Supplementary Note: Sequence variants of a 63-residue minibinder against an actinomycete DUF3800 domain-containing protein

The target is a DUF3800 domain-containing protein from Actinomycetes; the sequence used may be one domain of a longer protein. DUF3800 denotes a domain of unknown function.

Target sequence: MSTLSIFVDESGDFGDSADGYYVLAFVVHEQHHPLDPHLQTLDRQLREIGLEGHAVHSGAAIRGEAEYRYMAWEQRKGAFTRMHAFVRRAPILYYSLTLKRRDHPQRFSLEGAIARGIGTFLQDRTEYFRAFDEVVVYYDNGQAEITRILNTVMNAYFLQVEFRRMQPADYRLFQAADLACTLELLRAKDEDGVLTRSDLFFFESARKLRKDYVKPFDSKRLA

Starting binder sequence: MSRKEKYIKRLKKHKKRFSYLIEMFDSFDDLDPEDLEFFDFLFRILLERFERFIEEWRRERNR

Structure prediction before any mutation:
């Protein structure tokens, strides 16, 4: 019996904003692949920098928000970098959809584009996805549109699928999906020349962002 | 669980899957060719699964 876990996170929203991007990321883990050594390494590395039990929130770390507003840049970057290393070394892969809000035709709904993107992602990898007996989807139900899309597409595609709602603090792989969303958003912003002052401060430069974080993540992308 | 109860549970699962897909289809105002291909793909999968269920039911009923 083989089980696939899929962790979903998003960046952006379905509001009236015409600016920016919508990103949806999927982190996949085949449950029989050992994850515990990698989890223990991440937990130890975070403990070594004073962040025992810390749930990594990648966007907040960059912007110095929420729990990060009282942390020095070095500690925030340390958390981000250790999460990045975890994703690169763990037996997980990711996929993402990135949509630019400004590129949508008037007749083109964002929700429809996302649903089709998920459908294409699954269809192109049918031999991979159909090999699993069970699929578990983790999404925190942060956006009703995504909950509806996932329920529709995943239930139609997978014979056995279960949906679980988890907070980022409860699962390291959800934090991996958050990181994937964050990096793909940064990639899109960098390509368009619209990295913020906070982005450039956190990563020191667009060149370091690309070289040390964005490009190394490419090896984890599902083919 | 009785045989009838098992079949009703499976029927309700198929009904739920079709209902979700129909609700999404209904929510699209305009359907371009890519939209139609997407729904065709998913509806075909659901139909194939329902046909297999009915075939299993038919074989078990004949015992």
């Amino acid at each position: 019996m083989s089980t696939l876990s899929i962790f979903v996170d998003e960046s952006g929203d379905f509001g009236d904003s015409a600016d920016g991007y919508y990103v949806l990321a999927f982190v996949v883990h085949e449950q029989h692949h050992p994850l515990d050594p990698h989890l223990q390494t991440l937990d130890r590395q975070l403990r070594e920098i004073g962040l025992e039990g810390h749930a990594v929130h990648s966007g907040a770390a960059i912007r110095g928000e929420a729990e990060y507003r009282y942390m020095a840049w070095e500690q925030r970057k340390g958390a981000f970098t250790r999460m990045h290393a975890f994703v690169r070394r763990a037996p997980i892969l990711y996929y993402s959809l990135t949509l630019k809000r400004r590129d949508h035709p008037q007749r083109f709904s964002l929700e429809g584009a996302i649903a089709r993107g998920i459908g294409t992602f699954l269809q192109d990898r049918t031999e991979y996805f159909r090999a699993f007996d069970e699929v578990v989807v983790y999404y925190d139900n942060g956006q009703a549109e995504i909950t509806r899309i996932l329920n529709t597409v995943m239930n139609a595609y997978f014979l056995q699928v279960e949906f679980r709602r988890m907070q980022p603090a409860d699962y390291r792989l959800f934090q991996a999906a958050d990181l994937a969303c964050t990096l793909e958003l940064l990639r899109a912003k960098d390509e368009d020349g619209v990295l913020t002052r906070s982005d450039l401060f956190f990563f020191e430069s667009a060149r370091k962002l690309r070289k040390d974080y964005v490009k190394p993540f490419d090896s984890k992308r599902l083919a | 669980m009785s045989r009838k109860e098992k079949y009703i549970k499976r029927l309700k699962k198929h009904k739920k899957r079709f209902s979700y897909l129909i609700e999404m289809f209904d929510s699209f105002d305009d359907l371009d060719p890519e939209d139609l291909e997407f729904f065709d793909f998913l509806f075909r999968i659901l139909l194939e699964r329902f046909e297999r269920f009915i075939e299993e039911w038919r074989r078990e009923r004949n015992r």

The binding site is mostly helical. One target helix contributes R107, F108, S109, E111, G112, A115, R116 and G119; another stretch contributes R148, I149, N151, T152, V153, N155, A156 and Y157, and runs into a loop with F158 and L159. The surface therefore combines nonpolar patches with several arginines and exposed backbone. The starting binder covers it with two helices. From binder helix 1, Y20, L21 and M24 meet the region around target T152, while R17 bonds to the target backbone at N155 and L159. From binder helix 2, F38, F41, L42, I45 and L46 form a nonpolar row, E34 and D35 pair with target R116, and R49 reaches the backbone of A156, Y157 and F158. The structures described here, and the rankings of the variants, are all computed from predicted interfaces; none has been measured. Each variant is built on the current lead, the best-ranked design up to that point.

1. The first variant combines D30->K + L42->Y + L46->F, and it ranks far lower than the starting design, which remains the current lead. D30 lies in the binder's interhelical loop without a steady target contact. L42 and L46, on helix 2, rest against target V153 and A156. None of the three new side chains is placed with confidence, so the model does not show what replaces the leucine contacts, and this variant alone cannot apportion the loss.

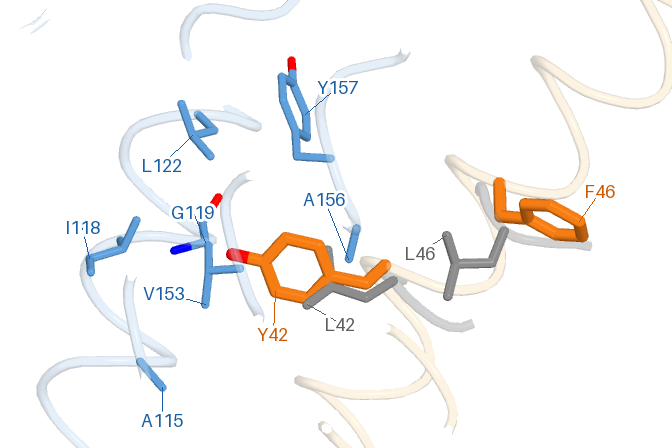
Close-up of L42->Y and L46->F, with the old side chains in gray, the new ones in orange and target residues A115, I118, G119, L122, V153, A156 and Y157 in blue. Throughout, dashed lines are the polar contacts of just the one model drawn; a bond that most other predictions lack is treated as absent in the text.

2. D30->K is next tested alone. The modelled interface deteriorates, and the starting design stays in place. The mutation replaces an acid with a base in the binder loop, near a target surface that carries R107, R116 and R148. Added positive charge may be unwelcome there, although D30 makes no steady contact and K30 has no reliable position, so this is only an inference from charge.

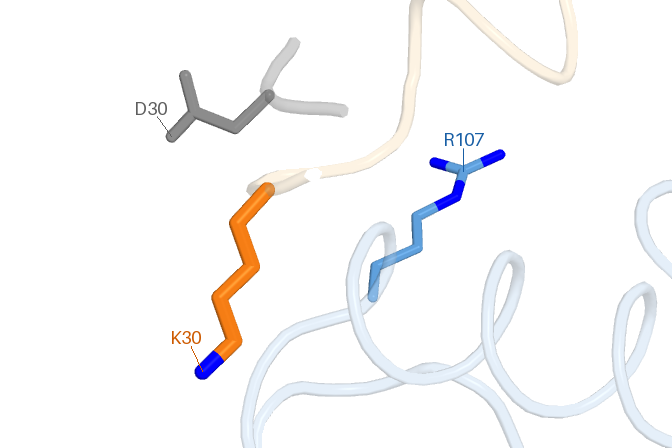
Close-up of D30->K, with target residue R107 drawn.

3. With F38->W, the variant ranks far lower and is not carried forward. F38 sits on binder helix 2, where its ring lies against target A115, R116, G119 and V153. The new tryptophan is not confidently placed. Its greater bulk may be hard to fit in a space that phenylalanine already fills.

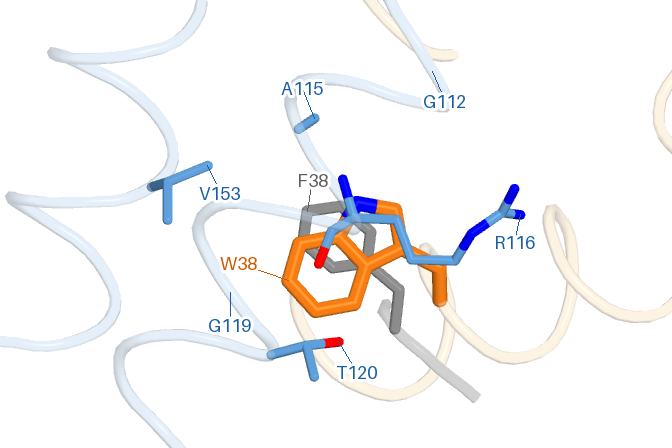
Close-up of F38->W, with target residues G112, A115, R116, G119, T120 and V153 drawn.

4. F28->Y leaves the ranking essentially unchanged, so the current lead is kept. Position 28 is in the binder loop, and both the old phenylalanine and the new tyrosine lie against target G112. The two side chains are both aromatic and of similar size, which probably explains why the added hydroxyl makes so little difference.

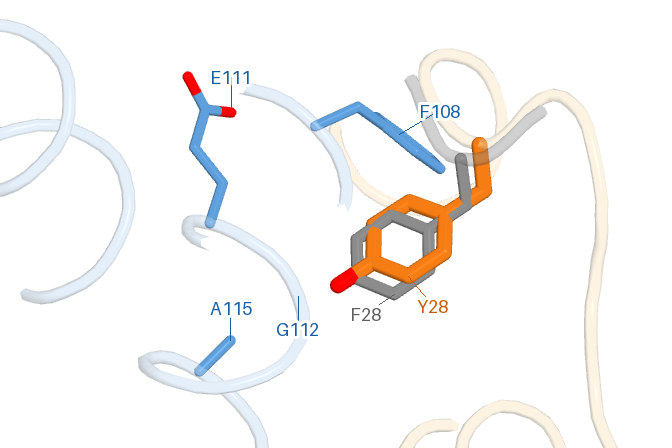
Close-up of F28->Y, with target residues F108, E111, G112 and A115 drawn.

5. R49->E ranks lower, and the starting design again remains the current lead. R49, on binder helix 2, bonds to the target backbone at A156, Y157 and F158 and also lies over F158 and L159. The glutamate has no dependable modelled position. A likely reason for the decline is that the shorter, oppositely charged side chain does not replace those backbone bonds.

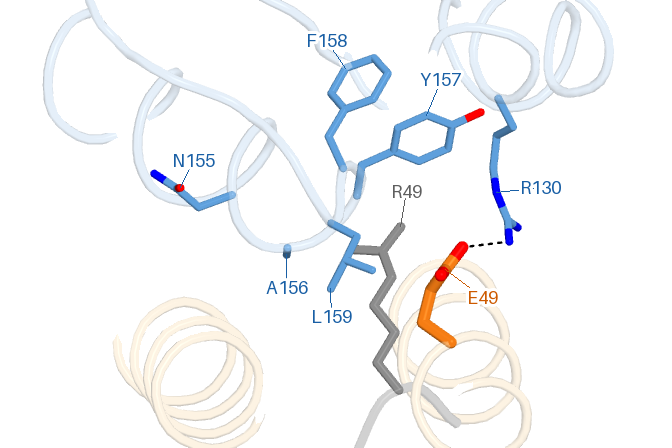
Close-up of R49->E, with target residues R130, N155, A156, Y157, F158 and L159 drawn.

6. The next mutation, I45->R, improves the modelled interface and becomes the current lead. I45 is on binder helix 2 and touches only target Y157. R45 keeps that contact and adds hydrogen bonds to the target backbone at A156 and Y157, a plausible source of the gain. Elsewhere, binder S27 now bonds to target R148, while M24, F41 and L42 each give up one contact.

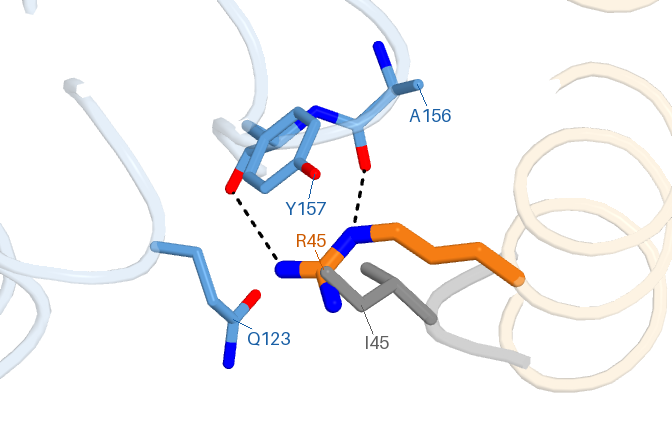
Close-up of I45->R, with target residues Q123, A156 and Y157 drawn.

7. R17->N, made on the lead carrying R45, ranks far lower and is set aside. On binder helix 1, R17 lies against target N155 and bonds to the backbone of L159. N17 still touches N155 but loses the bond to L159, perhaps because its side chain is shorter. The binder's K13 and S27 also lose hydrogen bonds, to target Q160 and R148. A new salt bridge from binder D32 to target R116 does not compensate.

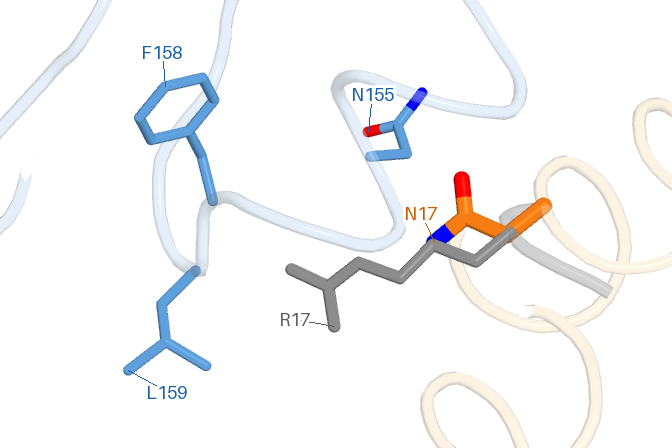
Close-up of R17->N, with target residues N155, F158 and L159 drawn.

8. F38->W is tried again, now beside R45. The variant still ranks far lower, and the lead does not change. F38 continues to lie against target A115, R116, G119 and V153, and W38 once more lacks a confident placement. The repeated result is consistent with a site that has little room for the larger ring.

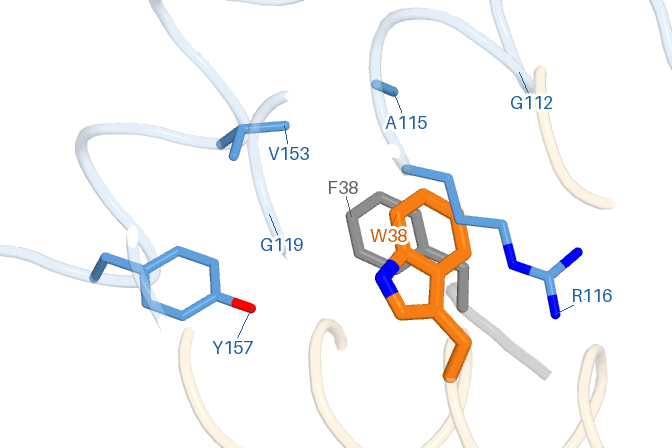
Close-up of F38->W, with target residues G112, A115, R116, G119, V153 and Y157 drawn.

9. The triple variant E23->Q + S27->Q + L42->F ranks far lower and is not adopted. Before the change, binder E23 on helix 1 is only marginally in contact with target R148, S27 in the loop bonds to R148, and L42 on helix 2 lightly touches T152, A156 and Y157. All three replacements are poorly defined in the model. The contacts do not reveal which mutation is responsible.

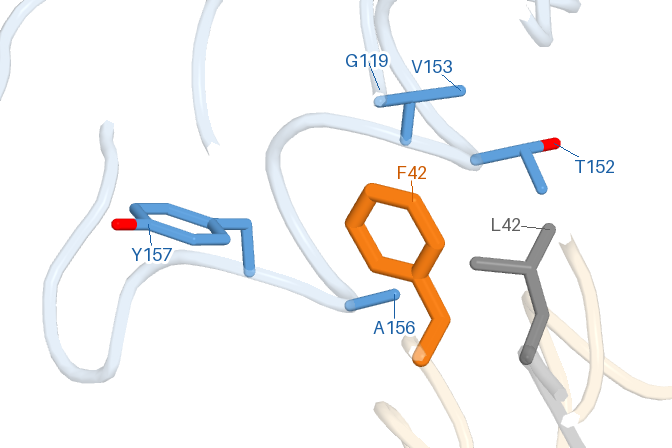
Close-up of L42->F, with target residues G119, T152, V153, A156 and Y157 drawn.

10. S27->H ranks higher and becomes the current lead. The small serine in the binder loop bonds to target R148; the histidine gives up that contact and lies against target F108 instead. Contact between two aromatic rings may favor the change. The whole binder also shifts, however: the backbone of R17 now bonds to T152 and its side chain to N155, while K13 loses its bond to Q160. The gain therefore cannot be assigned to H27 alone.

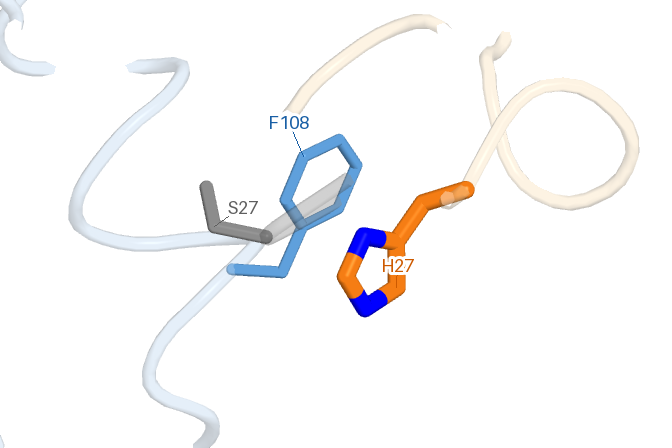
Close-up of S27->H, with the old binder laid onto the new pose and target residue F108 drawn.

11. L31->E + E34->A + L42->I, made together, rank far lower, and the lead with H27 is retained. L31 in the binder loop covers target F108, a contact that E31 does not keep. E34 on helix 2 forms a salt bridge with target R116; A34 only touches it. At position 42, contact moves from target V153 to A156. Losing a nonpolar contact and a charge pair may both contribute, but the pose shifts as well and the three effects are not separated.

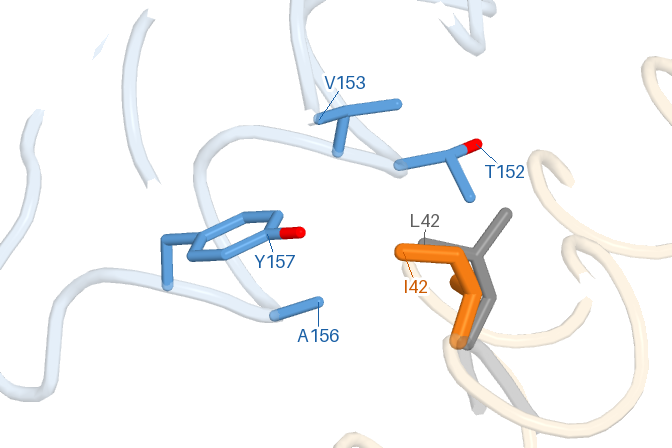
Close-up of L42->I, with target residues T152, V153, A156 and Y157 drawn.

12. L31->Y also ranks lower, leaving the lead as it is. In the binder loop, Y31 keeps the contact with target F108 and even adds a hydrogen bond to E111. Other contacts are exchanged: the backbone bond from R17 to T152 disappears, and S19 moves off R148, while E23 moves onto it. The local contacts look no poorer than before, so they do not explain the decline.

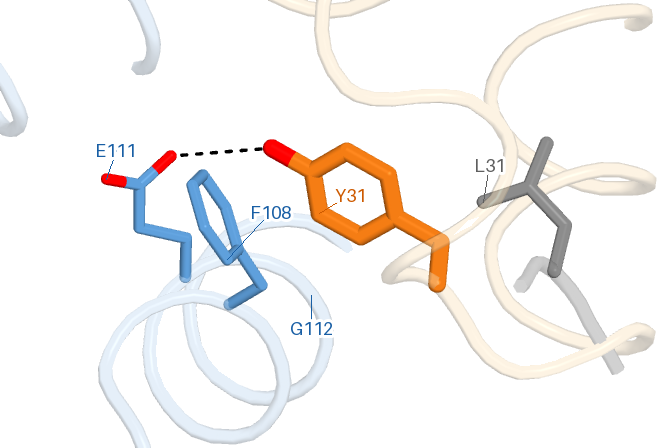
Close-up of L31->Y, with target residues F108, E111 and G112 drawn.

13. S19->A + F41->W + L46->I form a variant that ranks far lower and is rejected. S19, on binder helix 1, bonds to the target backbone at R148. On helix 2, F41 lies against Y157, and L46 against T152, N155 and A156. Alanine cannot make the side-chain hydrogen bond of serine, but none of the new residues is confidently placed, and the loss cannot be divided among them.

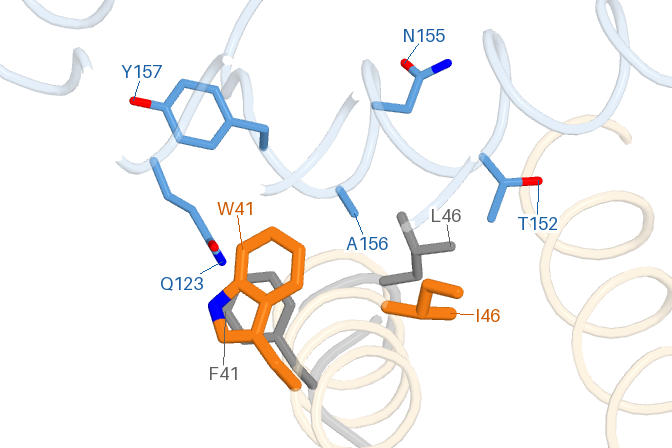
Close-up of F41->W and L46->I, with target residues Q123, T152, N155, A156 and Y157 drawn.

14. K13->E + Y20->F + D35->T improve the modelled interface together and are all carried forward. Position 13 on binder helix 1 has no steady target contact before or after. F20, on the same helix, keeps the contacts of Y20 with A115, R148, I149 and T152 and adds E111. On helix 2, D35 gives up its salt bridge with R116, and T35 touches G112 and R116. Binder E23 also gains a salt bridge with R107. The less polar ring at position 20 may suit its largely nonpolar surroundings, but no variant isolates its share.

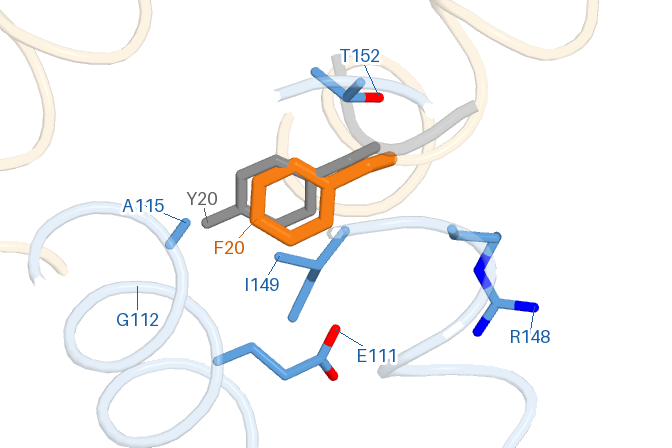
Close-up of Y20->F, with target residues E111, G112, A115, R148, I149 and T152 drawn.

15. R49->H ranks about level with the current lead, which is kept. On binder helix 2, both side chains bond to the target backbone at N155 and touch L159; H49 also touches A156. Preserving the polar link is a reasonable explanation for the unchanged ranking.

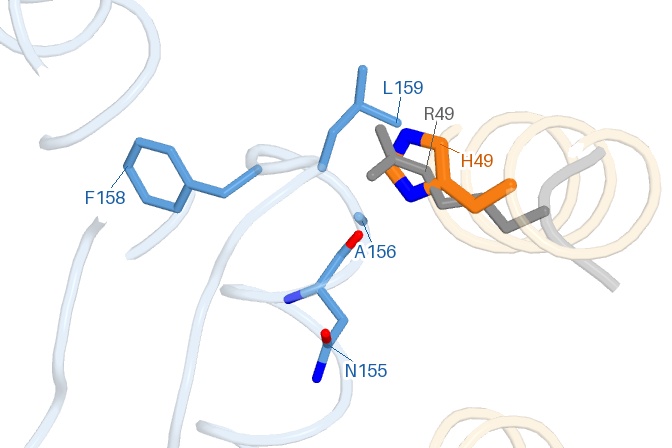
Close-up of R49->H, with target residues N155, A156, F158 and L159 drawn.

16. R17->N returns in the newer background and ranks lower, so R17 stays. In this lead, the backbone of R17 bonds to target T152 while its side chain bonds to N155. N17 instead uses its side chain to bond to T152, and the link to N155 is gone. Binder F20 also loses contact with E111 and A115. The shorter side chain again seems a poor substitute.

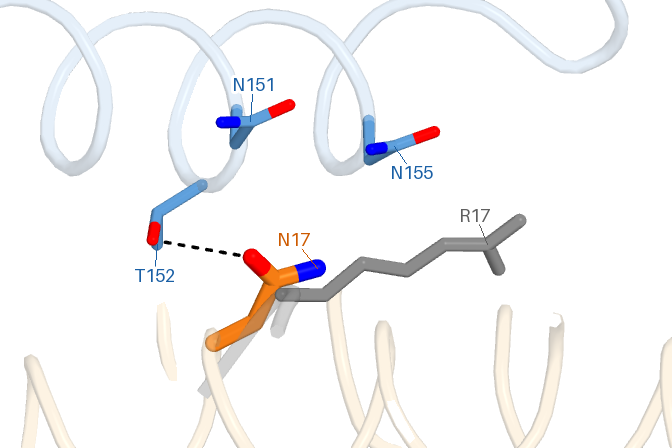
Close-up of R17->N, with target residues N151, T152 and N155 drawn.

17. D32->G leaves the ranking about the same, and the current lead is unchanged. D32, in the binder loop, forms a salt bridge with target R116, whereas G32 has no steady contact. Binder E34 already pairs with R116 in the lead, so the charge at position 32 may be partly redundant.

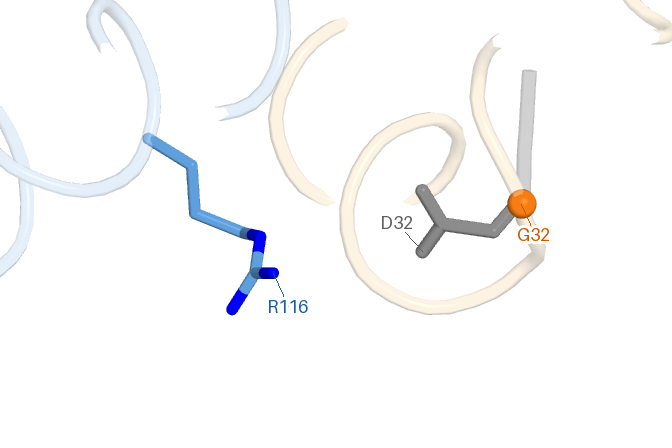
Close-up of D32->G, with target residue R116 drawn.

The best-ranked design overall is the lead from paragraph 14, carrying K13->E, Y20->F, S27->H, D35->T and I45->R. It ranks far higher than the starting design, and its predicted interface is confident.

Final binder sequence: MSRKEKYIKRLKEHKKRFSFLIEMFDHFDDLDPETLEFFDFLFRRLLERFERFIEEWRRERNR

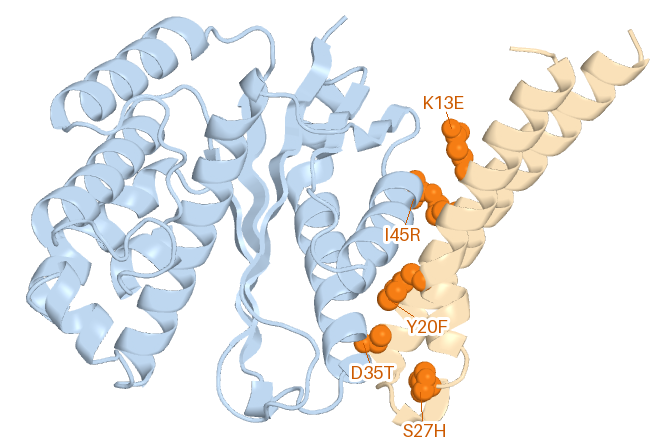
The whole final complex, with the target in pale blue, the binder in pale orange and the side chains that differ from the start as orange spheres.

What this target wants from a binder, as far as these predictions show, is a nonpolar core with polar groups around it. On binder helix 2, the predictions favor phenylalanine at position 38, against A115, R116 and G119; tryptophan fails there in two backgrounds. Leucines at 42 and 46 are best kept near V153, N155 and A156, though their replacements were tested only in combinations. Near the exposed backbone of N155 and A156, arginine at 45 is favored over isoleucine, and position 49 accepts arginine or histidine but not glutamate. On helix 1, arginine at 17 outranks asparagine in both backgrounds tested, and phenylalanine at 20 is a promising but unisolated choice.

In the loop, histidine at 27 and leucine at 31 suit the surface around F108; tyrosine at 31 ranks lower despite an added hydrogen bond. Position 28 tolerates phenylalanine or tyrosine, and position 32 tolerates aspartate or glycine. Lysine at 30 is disfavored. Acidic side chains at 23 and 34 match target arginines R107, R148 and R116, but their individual value remains untested. The predictions advise against enlarging a well-packed ring, shortening a side chain that bonds to the target, or adding positive charge near the arginines without a partner for it.